Side chain swaps in a minibinder against a dinoflagellate dehydrogenase domain

The target is a UDP-glucose/GDP-mannose dehydrogenase C-terminal domain-containing protein from Dinophyceae, possibly just one domain of it.

Target sequence: MLVNETMPDCVVEQAKRELALSGRTLAGVKCGVLGMAFKPNNDDWRESLAFKLRRLLLWEGAEVICTDVYLQRDGFVGLKQLLEEADFIFVGCPHAEYSKISFRTEQKVFDCWGFFVDAQLVVH

The starting binder, 82 residues long: SRRAREAELRAEFRRLLEVIERLPDERAFRLAERFEDMVYARFPKSTRAALARERGVANFSAAMERVYRRLFRRRQRRARRR

This is the structural model for those sequences.
Amino acid sequence: MLVNETMPDCVVEQAKRELALSGRTLAGVKCGVLGMAFKPNNDDWRESLAFKLRRLLLWEGAEVICTDVYLQRDGFVGLKQLLEEADFIFVGCPHAEYSKISFRTEQKVFDCWGFFVDAQLVVH
Amino acid sequence: SRRAREAELRAEFRRLLEVIERLPDERAFRLAERFEDMVYARFPKSTRAALARERGVANFSAAMERVYRRLFRRRQRRARRR
């Protein structure tokens, strides 16, 4: 696993740089965190970087919803709702069940895990 | 007891709200982060739900969301004064 403790800071800064190109900030941006567990394909939440990611996004003023296929936690939403509502999507934990997701072209996906490699190649 | 655990969490949350008002924005955010982690580690769902009901929010996650949004708004206000 190459993702480390700085992953949440890095992806949030990447999103901020993307928005700054058009004079925007994260304030009010509809963000979804895809996967909240510590490890893929289980419900372990301890030391999960995705929870720090959620907090950083809130700290920047974003509107944040979270989903996880295994982990149940107060206020999480279903995958369908997240995909319908979020404009910026952050991969918090790359559960195998997410491999079938087809994102809309207007959605921006921040994937420090490299889980959606095929989706990035389509962009070319 | 359950009542004792609920009172403990209530007191801890009130203390968080008081302390973050006196801290610089980044330090207040870091304290809120550690507080949230501590609550999930030490308090069961039923106790967290009791706090949420008292605070008029759906769940503990929403209670913490209010804290982070308050800190964001405070930081935004301070940035505009420059």
């Amino acid at each position: 696993m190459l993702v480390n403790e700085t992953m949440p800071d890095c992806v949030v800064e990447q999103a901020k740089r993307e928005l700054a190109l058009s004079g925007r900030t994260l304030a009010g941006v509809k963000c979804g965190v895809l996967g909240m567990a510590f490890k893929p394909n289980n419900d372990d939440w301890r030391e999960s970087l995705a929870f720090k990611l959620r907090r950083l996004l809130l700290w920047e003023g974003a509107e944040v919803i979270c989903t996880d296929v295994y982990l149940q936690r107060d206020g999480f939403v279903g995958l369908k709702q997240l995909l319908e509502e979020a404009d910026f999507i952050f991969v918090g934990c790359p559960h195998a069940e997410y491999s079938k997701i087809s994102f809309r072209t207007e959605q921006k996906v921040f994937d420090c895990w490299g889980f959606f490699v095929d989706a990035q190649l389509v962009v070319h | 007891s359950r009542r004792a655990r609920e009172a403990e969490l209530r007191a801890e949350f009130r203390r968080l709200l008081e302390v973050i008002e006196r801290l610089p924005d980044e330090r207040a955010f870091r304290l809120a982060e550690r507080f949230e982690d501590m609550v999930y580690a030490r308090f069961p769902k039923s106790t967290r739900a009791a706090l949420a009901r008292e605070r008029g929010v759906a769940n503990f996650s929403a209670a913490m969301e209010r804290v982070y949004r308050r800190l964001f708004r405070r930081r935004q206000r301070r940035a505009r004064r420059r």

The target's site has a hydrophobic patch around L58 and W59, the positive side chains of R54 and R55, and a loop carrying R73, D74 and G75. The binder meets it mainly with its second and fourth helices. All structures here, and all gains, losses and ties, are computed estimates rather than measurements. Each variant is built on the running best and compared with it.

Should R30→D/F60→R be avoided? Yes, predicted binding drops. On helix 2, D30 forms a new salt bridge with target R55, while position 60 on helix 4 loses its faint touch on target D74. The binder shifts, and its E36 and D37 both lose their bridges to R55, which may outweigh the new pairing.

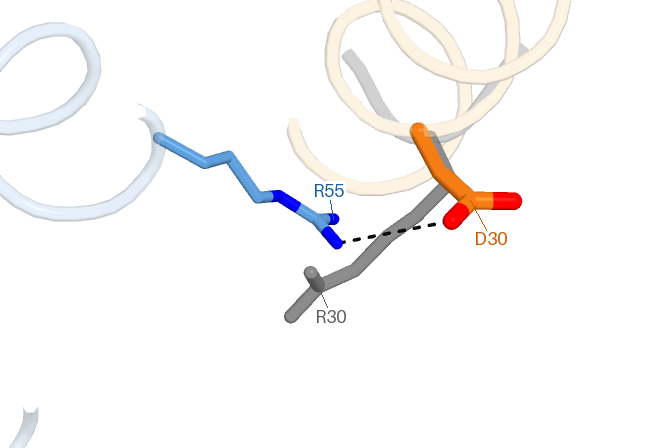
R30→D near target R55, with the old binder laid onto the new pose, the old side chain gray, the new one orange and the target blue. The close-ups each come from a single predicted structure, whose polar contacts are dashed; a bond that most other predictions lack is treated as absent in the text.

What does F29→M/L71→E do to affinity? It sharply reduces it in the prediction. F29, on helix 2, lies against target R55, L56 and W59, whereas methionine reaches only W59. On helix 4, E71 still meets that tryptophan, but with a charged side chain in place of a greasy one. Either swap could be responsible.

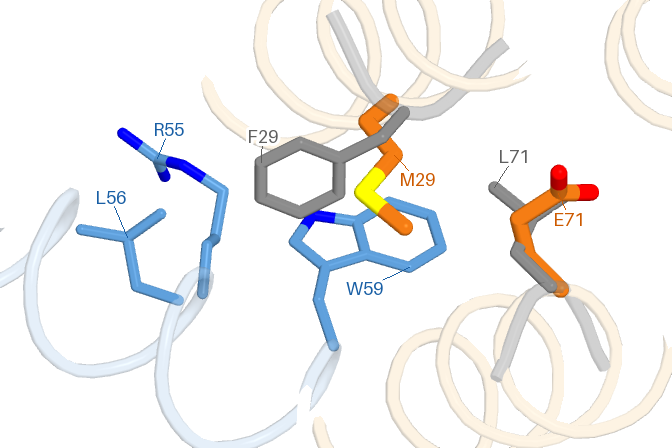
F29→M/L71→E with target R55, L56 and W59.

How does F72→I affect the strength of the complex? It greatly weakens the modelled complex. The phenylalanine on helix 4 spans target A27, W59, E60 and G61. Isoleucine touches only target L58 and W59, suggesting that a short, branched hydrophobe lacks the reach needed here.

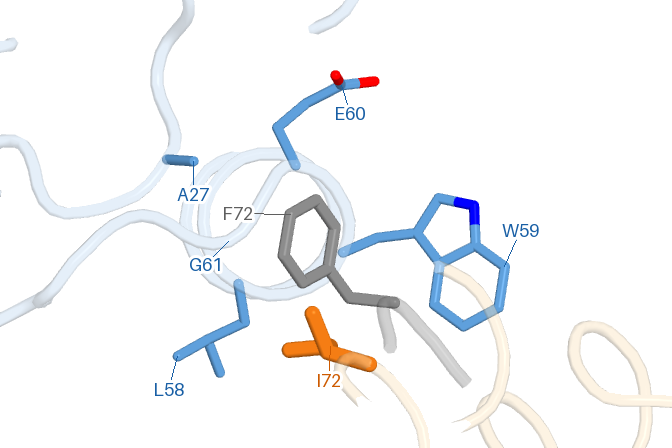
F72→I with target A27, L58, W59, E60 and G61.

Is F72→W enhancing, reducing or neutral for affinity? It is predicted to be neutral. Tryptophan gives up target W59 but keeps A27, E60 and G61, and adds a hydrogen bond to the E60 backbone. A second kind of flat aromatic side chain seems able to cover this surface, though without an advantage, so F72 stays.

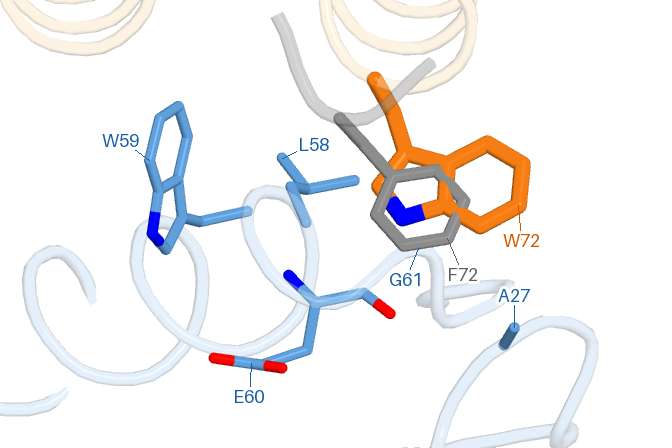
F72→W with target A27, L58, W59, E60 and G61.

Is D37→N/R42→K a favourable change? Yes, predicted binding improves, and both helix 2 swaps enter the running best. Position 37 trades a salt bridge with target R55 for a hydrogen bond to target R73, and binder E26 gains contact with target W59. Position 42 has no lasting target contact either way. That makes N37 the likelier cause, but the two are never tested apart.

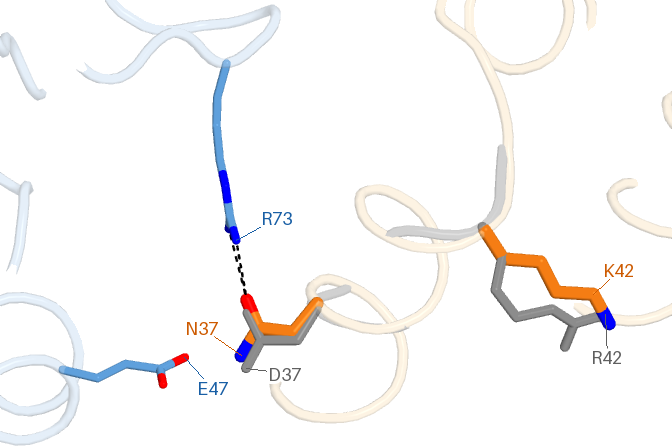
D37→N/R42→K with target E47 and R73, the old binder laid onto the new pose.

What happens when the binder carries S61→D? Binding is expected to improve, and D61 is carried forward. Like serine, this helix 4 aspartate hydrogen-bonds to the backbone of target G75, but it also rests against target D74 and G75. Binder E36 gains a salt bridge to target R73, so a closer fit to this loop may explain the benefit.

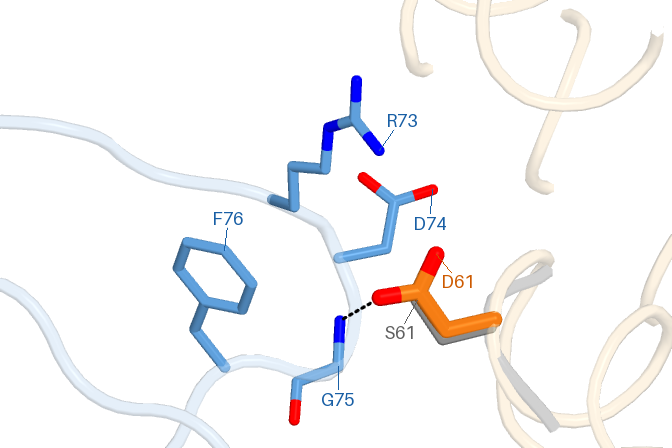
S61→D with target R73, D74, G75 and F76.

Is F60→W a swap to avoid? Yes, computed binding falls. The larger ring only grazes target D74, just as phenylalanine does. Meanwhile binder D61 loses its contact with D74, and binder E36 its bridge to target R73. The extra bulk appears to disturb the fit without adding useful contact.

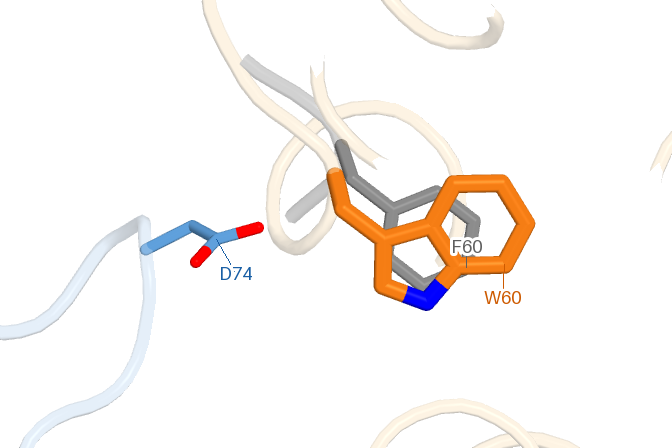
F60→W beside target D74.

What does R48→N do to affinity? It leaves the prediction about where it was, and is not kept. Helix 3 loses its salt bridge to target D74, and the binder shifts. Its F29 moves from target L58 onto R55 and L56, and its R30 pairs with target D9, but its E36 parts from target R54 and R73. These changes may cancel out.

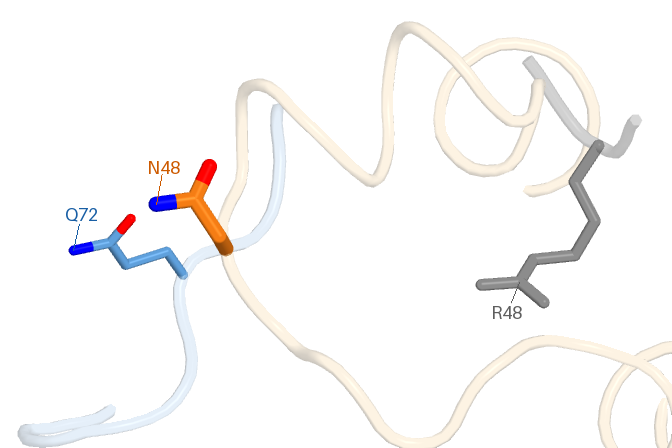
R48→N near target Q72, the old binder laid onto the new pose.

What does N59→D/F72→M do to the strength of the complex? It is predicted to weaken it severely. Of the ring's contacts with target A27, E60 and G61, methionine retains only G61. In a binder loop, D59 still lies against target D74, now placing acid beside acid. Both lost coverage and charge repulsion are plausible costs.

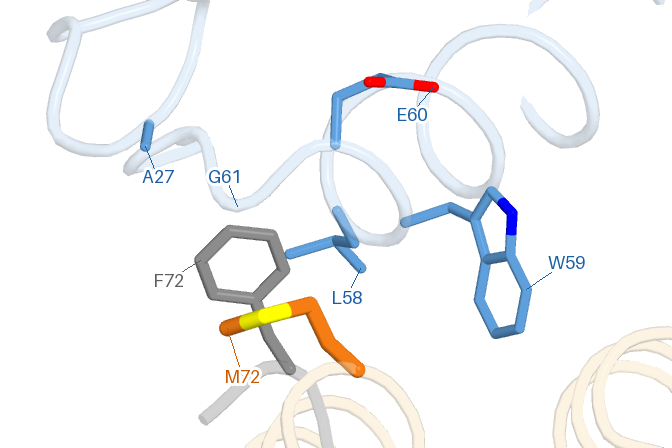
F72→M with target A27, L58, W59, E60 and G61.

Does E36→Y/F72→K enhance affinity, reduce it or neither? It reduces predicted affinity by a wide margin. On helix 2, salt bridges to target R54 and R73 give way to a tyrosine that leans on target R55 and hydrogen-bonds to the target's R46 backbone. K72 merely brushes target L58 and W59. The binder docks differently, so the loss is hard to apportion.

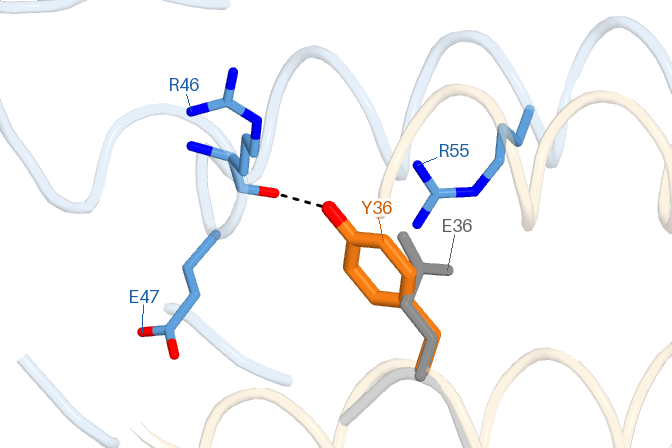
E36→Y with target R46, E47 and R55, the old binder laid onto the new pose.

Would R75→L be favourable? It is neither helpful nor harmful in the model, so R75 remains. Leucine cannot make the arginine's hydrogen bond to the backbone of target W59, but still sits against that residue. This bond from helix 4 looks dispensable.

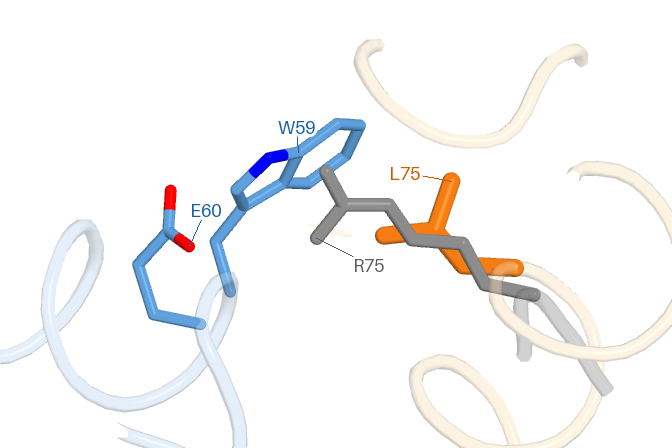
R75→L with target W59 and E60.

What happens to binding with E36→Q? It is expected to stay level, and E36 is retained. Glutamine replaces the salt bridges to target R54 and R73 with a hydrogen bond to R54. A polar group of similar reach seems sufficient, even without the charge.

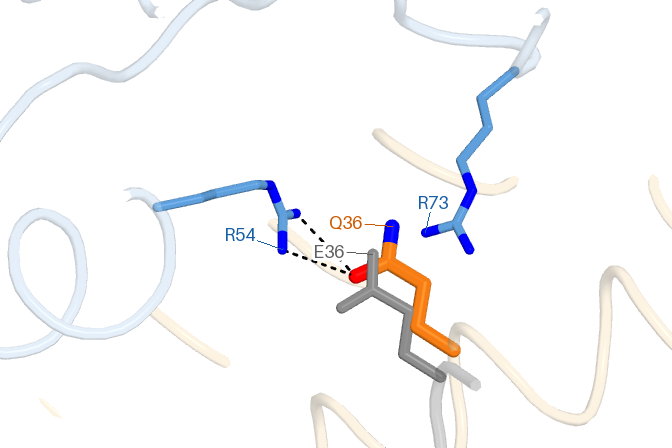
E36→Q with target R54 and R73.

Should F29→L be avoided? Yes, predicted binding drops steeply. Leucine keeps target W59 but exchanges target L58 for R55, and binder E36 loses its bridge to target R73. This single swap suggests that the broad aromatic face matters beyond simple hydrophobicity, which also fits the earlier variant containing M29.

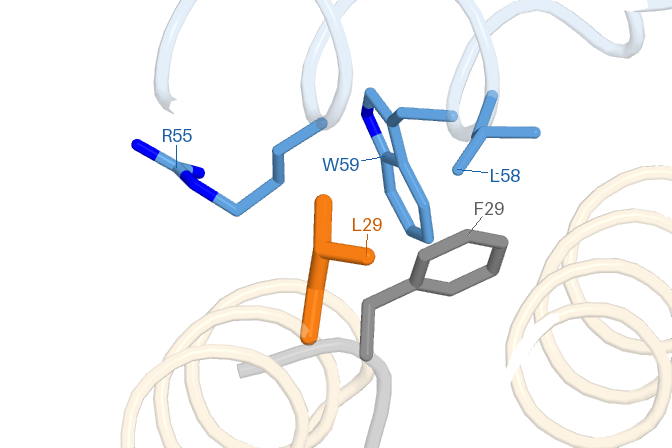
F29→L with target R55, L58 and W59.

How does affinity respond to Y40→L/R75→E? The estimate falls a long way. Y40, on helix 2, normally lies against target R73 and D74 and hydrogen-bonds to the D74 backbone, a bond leucine's side chain cannot make. E75 reverses the charge beside target W59 and near target E60. The variant cannot be placed reliably on the target, so its contacts offer no explanation.

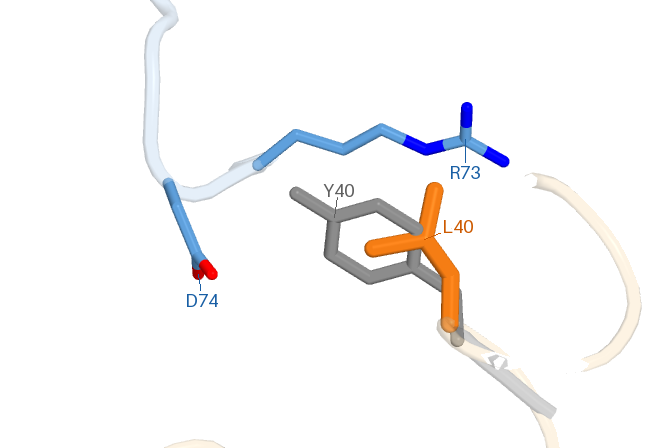
Y40→L with target R73 and D74, the variant laid onto the earlier design's pose.

What does R75→Y do to the strength of the complex? It makes the modelled complex much weaker. Tyrosine touches target W59 without the backbone hydrogen bond, but so does the harmless leucine. One difference is that binder E26 loses contact with W59. The bulky ring may fit poorly here, though the contacts do not fully explain so large a loss.

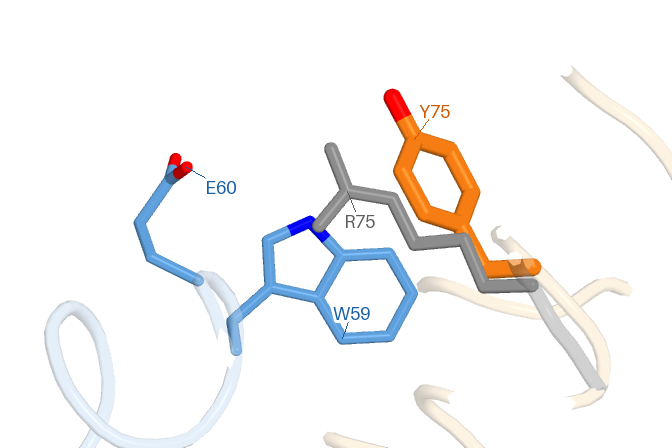
R75→Y with target W59 and E60.

Is E26→D/Y68→L enhancing, reducing or neutral? It is strongly affinity-reducing in the prediction. The shorter D26 on helix 2 scarcely reaches target W59. On helix 4, Y68 rests on target L58, while leucine only skims target R54 and L58. Binder F72 also loses target A27. Both swaps loosen contact with the hydrophobic patch, and either could account for the result.

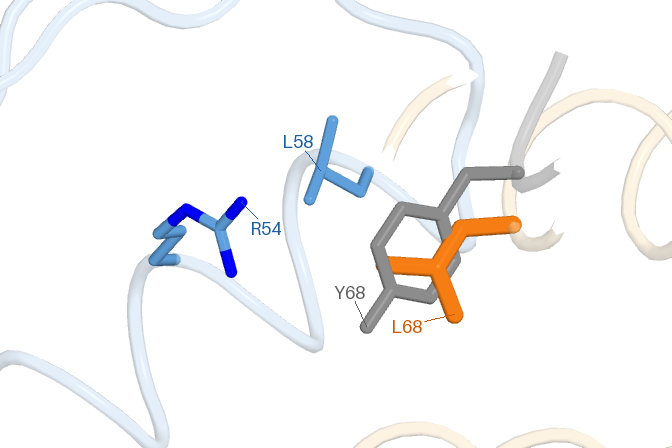
Y68→L with target R54 and L58.

Is Y68→D a favourable change? No, it is predicted to be highly unfavourable. Aspartate still touches target L58, but binder F29 no longer does. Replacing a large ring with a small charged group probably leaves that leucine poorly covered, and makes the acid shed water with little in return.

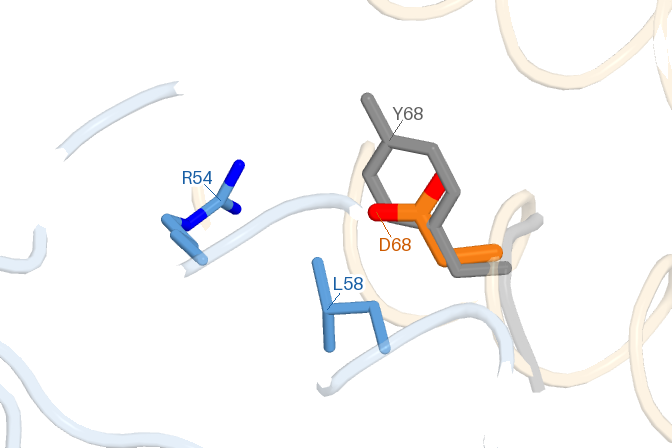
Y68→D with target R54 and L58.

What happens when the binder carries R48→T? Binding is expected to improve, and this becomes the running best. Threonine drops the salt bridge to target D74 and makes no lasting target contact. As with asparagine, the binder shifts and its F29 settles onto target R55 and L56. This time, however, binder E36 keeps its bridge to target R54 and exchanges target R73 for R55. The benefit seems indirect, and the contacts do not show why threonine produces it.

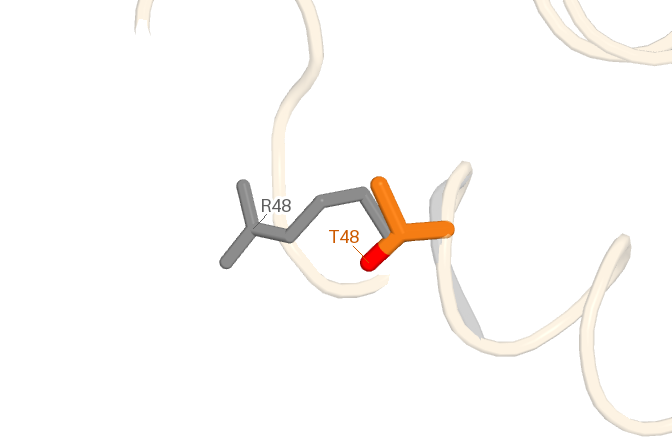
R48→T, with the old binder laid onto the new pose and no target residue close enough to draw.

The overall best design carries D37→N/R42→K/R48→T/S61→D and is predicted to bind far better than the start, with a confidently modelled interface.

Final sequence: SRRAREAELRAEFRRLLEVIERLPDERAFRLAERFENMVYAKFPKSTTAALARERGVANFDAAMERVYRRLFRRRQRRARRR

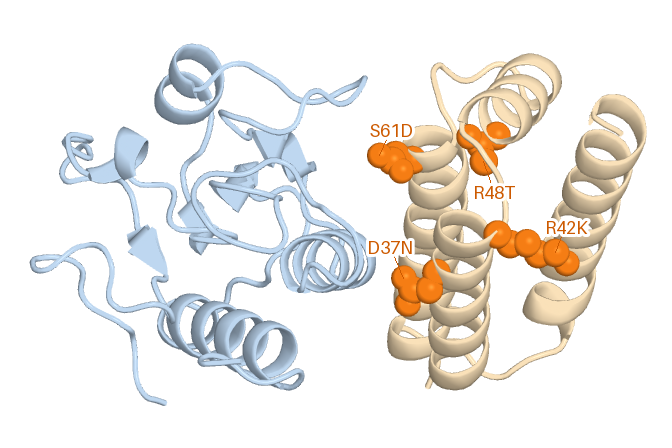
The whole final complex, with the target pale blue, the binder pale orange and the side chains that differ from the start as orange spheres.

The predictions favour aromatic side chains around the target's hydrophobic patch. Binder F29 covers target R55, L56 and W59, binder Y68 covers target R55 and L58, and binder F72 extends from target W59 to A27, E60 and G61. Tryptophan is tolerated at 72, but every variant that removes the ring from one of these positions fares far worse. Binder Y40, which ends up against target W45 and F51, may matter too, though it is never changed alone.

Around those rings, the predictions favour acidic or polar partners for the target's arginines. In the final model, binder E33, E36 and N37 engage target R55, binder E36 and E65 pair with target R54, and binder D61 pairs with target R73. Individual salt bridges can be spared: glutamine serves at binder position 36, and threonine outperforms arginine at 48, with binder K45 bridging to target D74 in the end. Binder position 75 accepts arginine or leucine. The changes to avoid, on these predictions, are tyrosine at 75, tryptophan at 60 and, above all, non-aromatic side chains at 29, 68 and 72.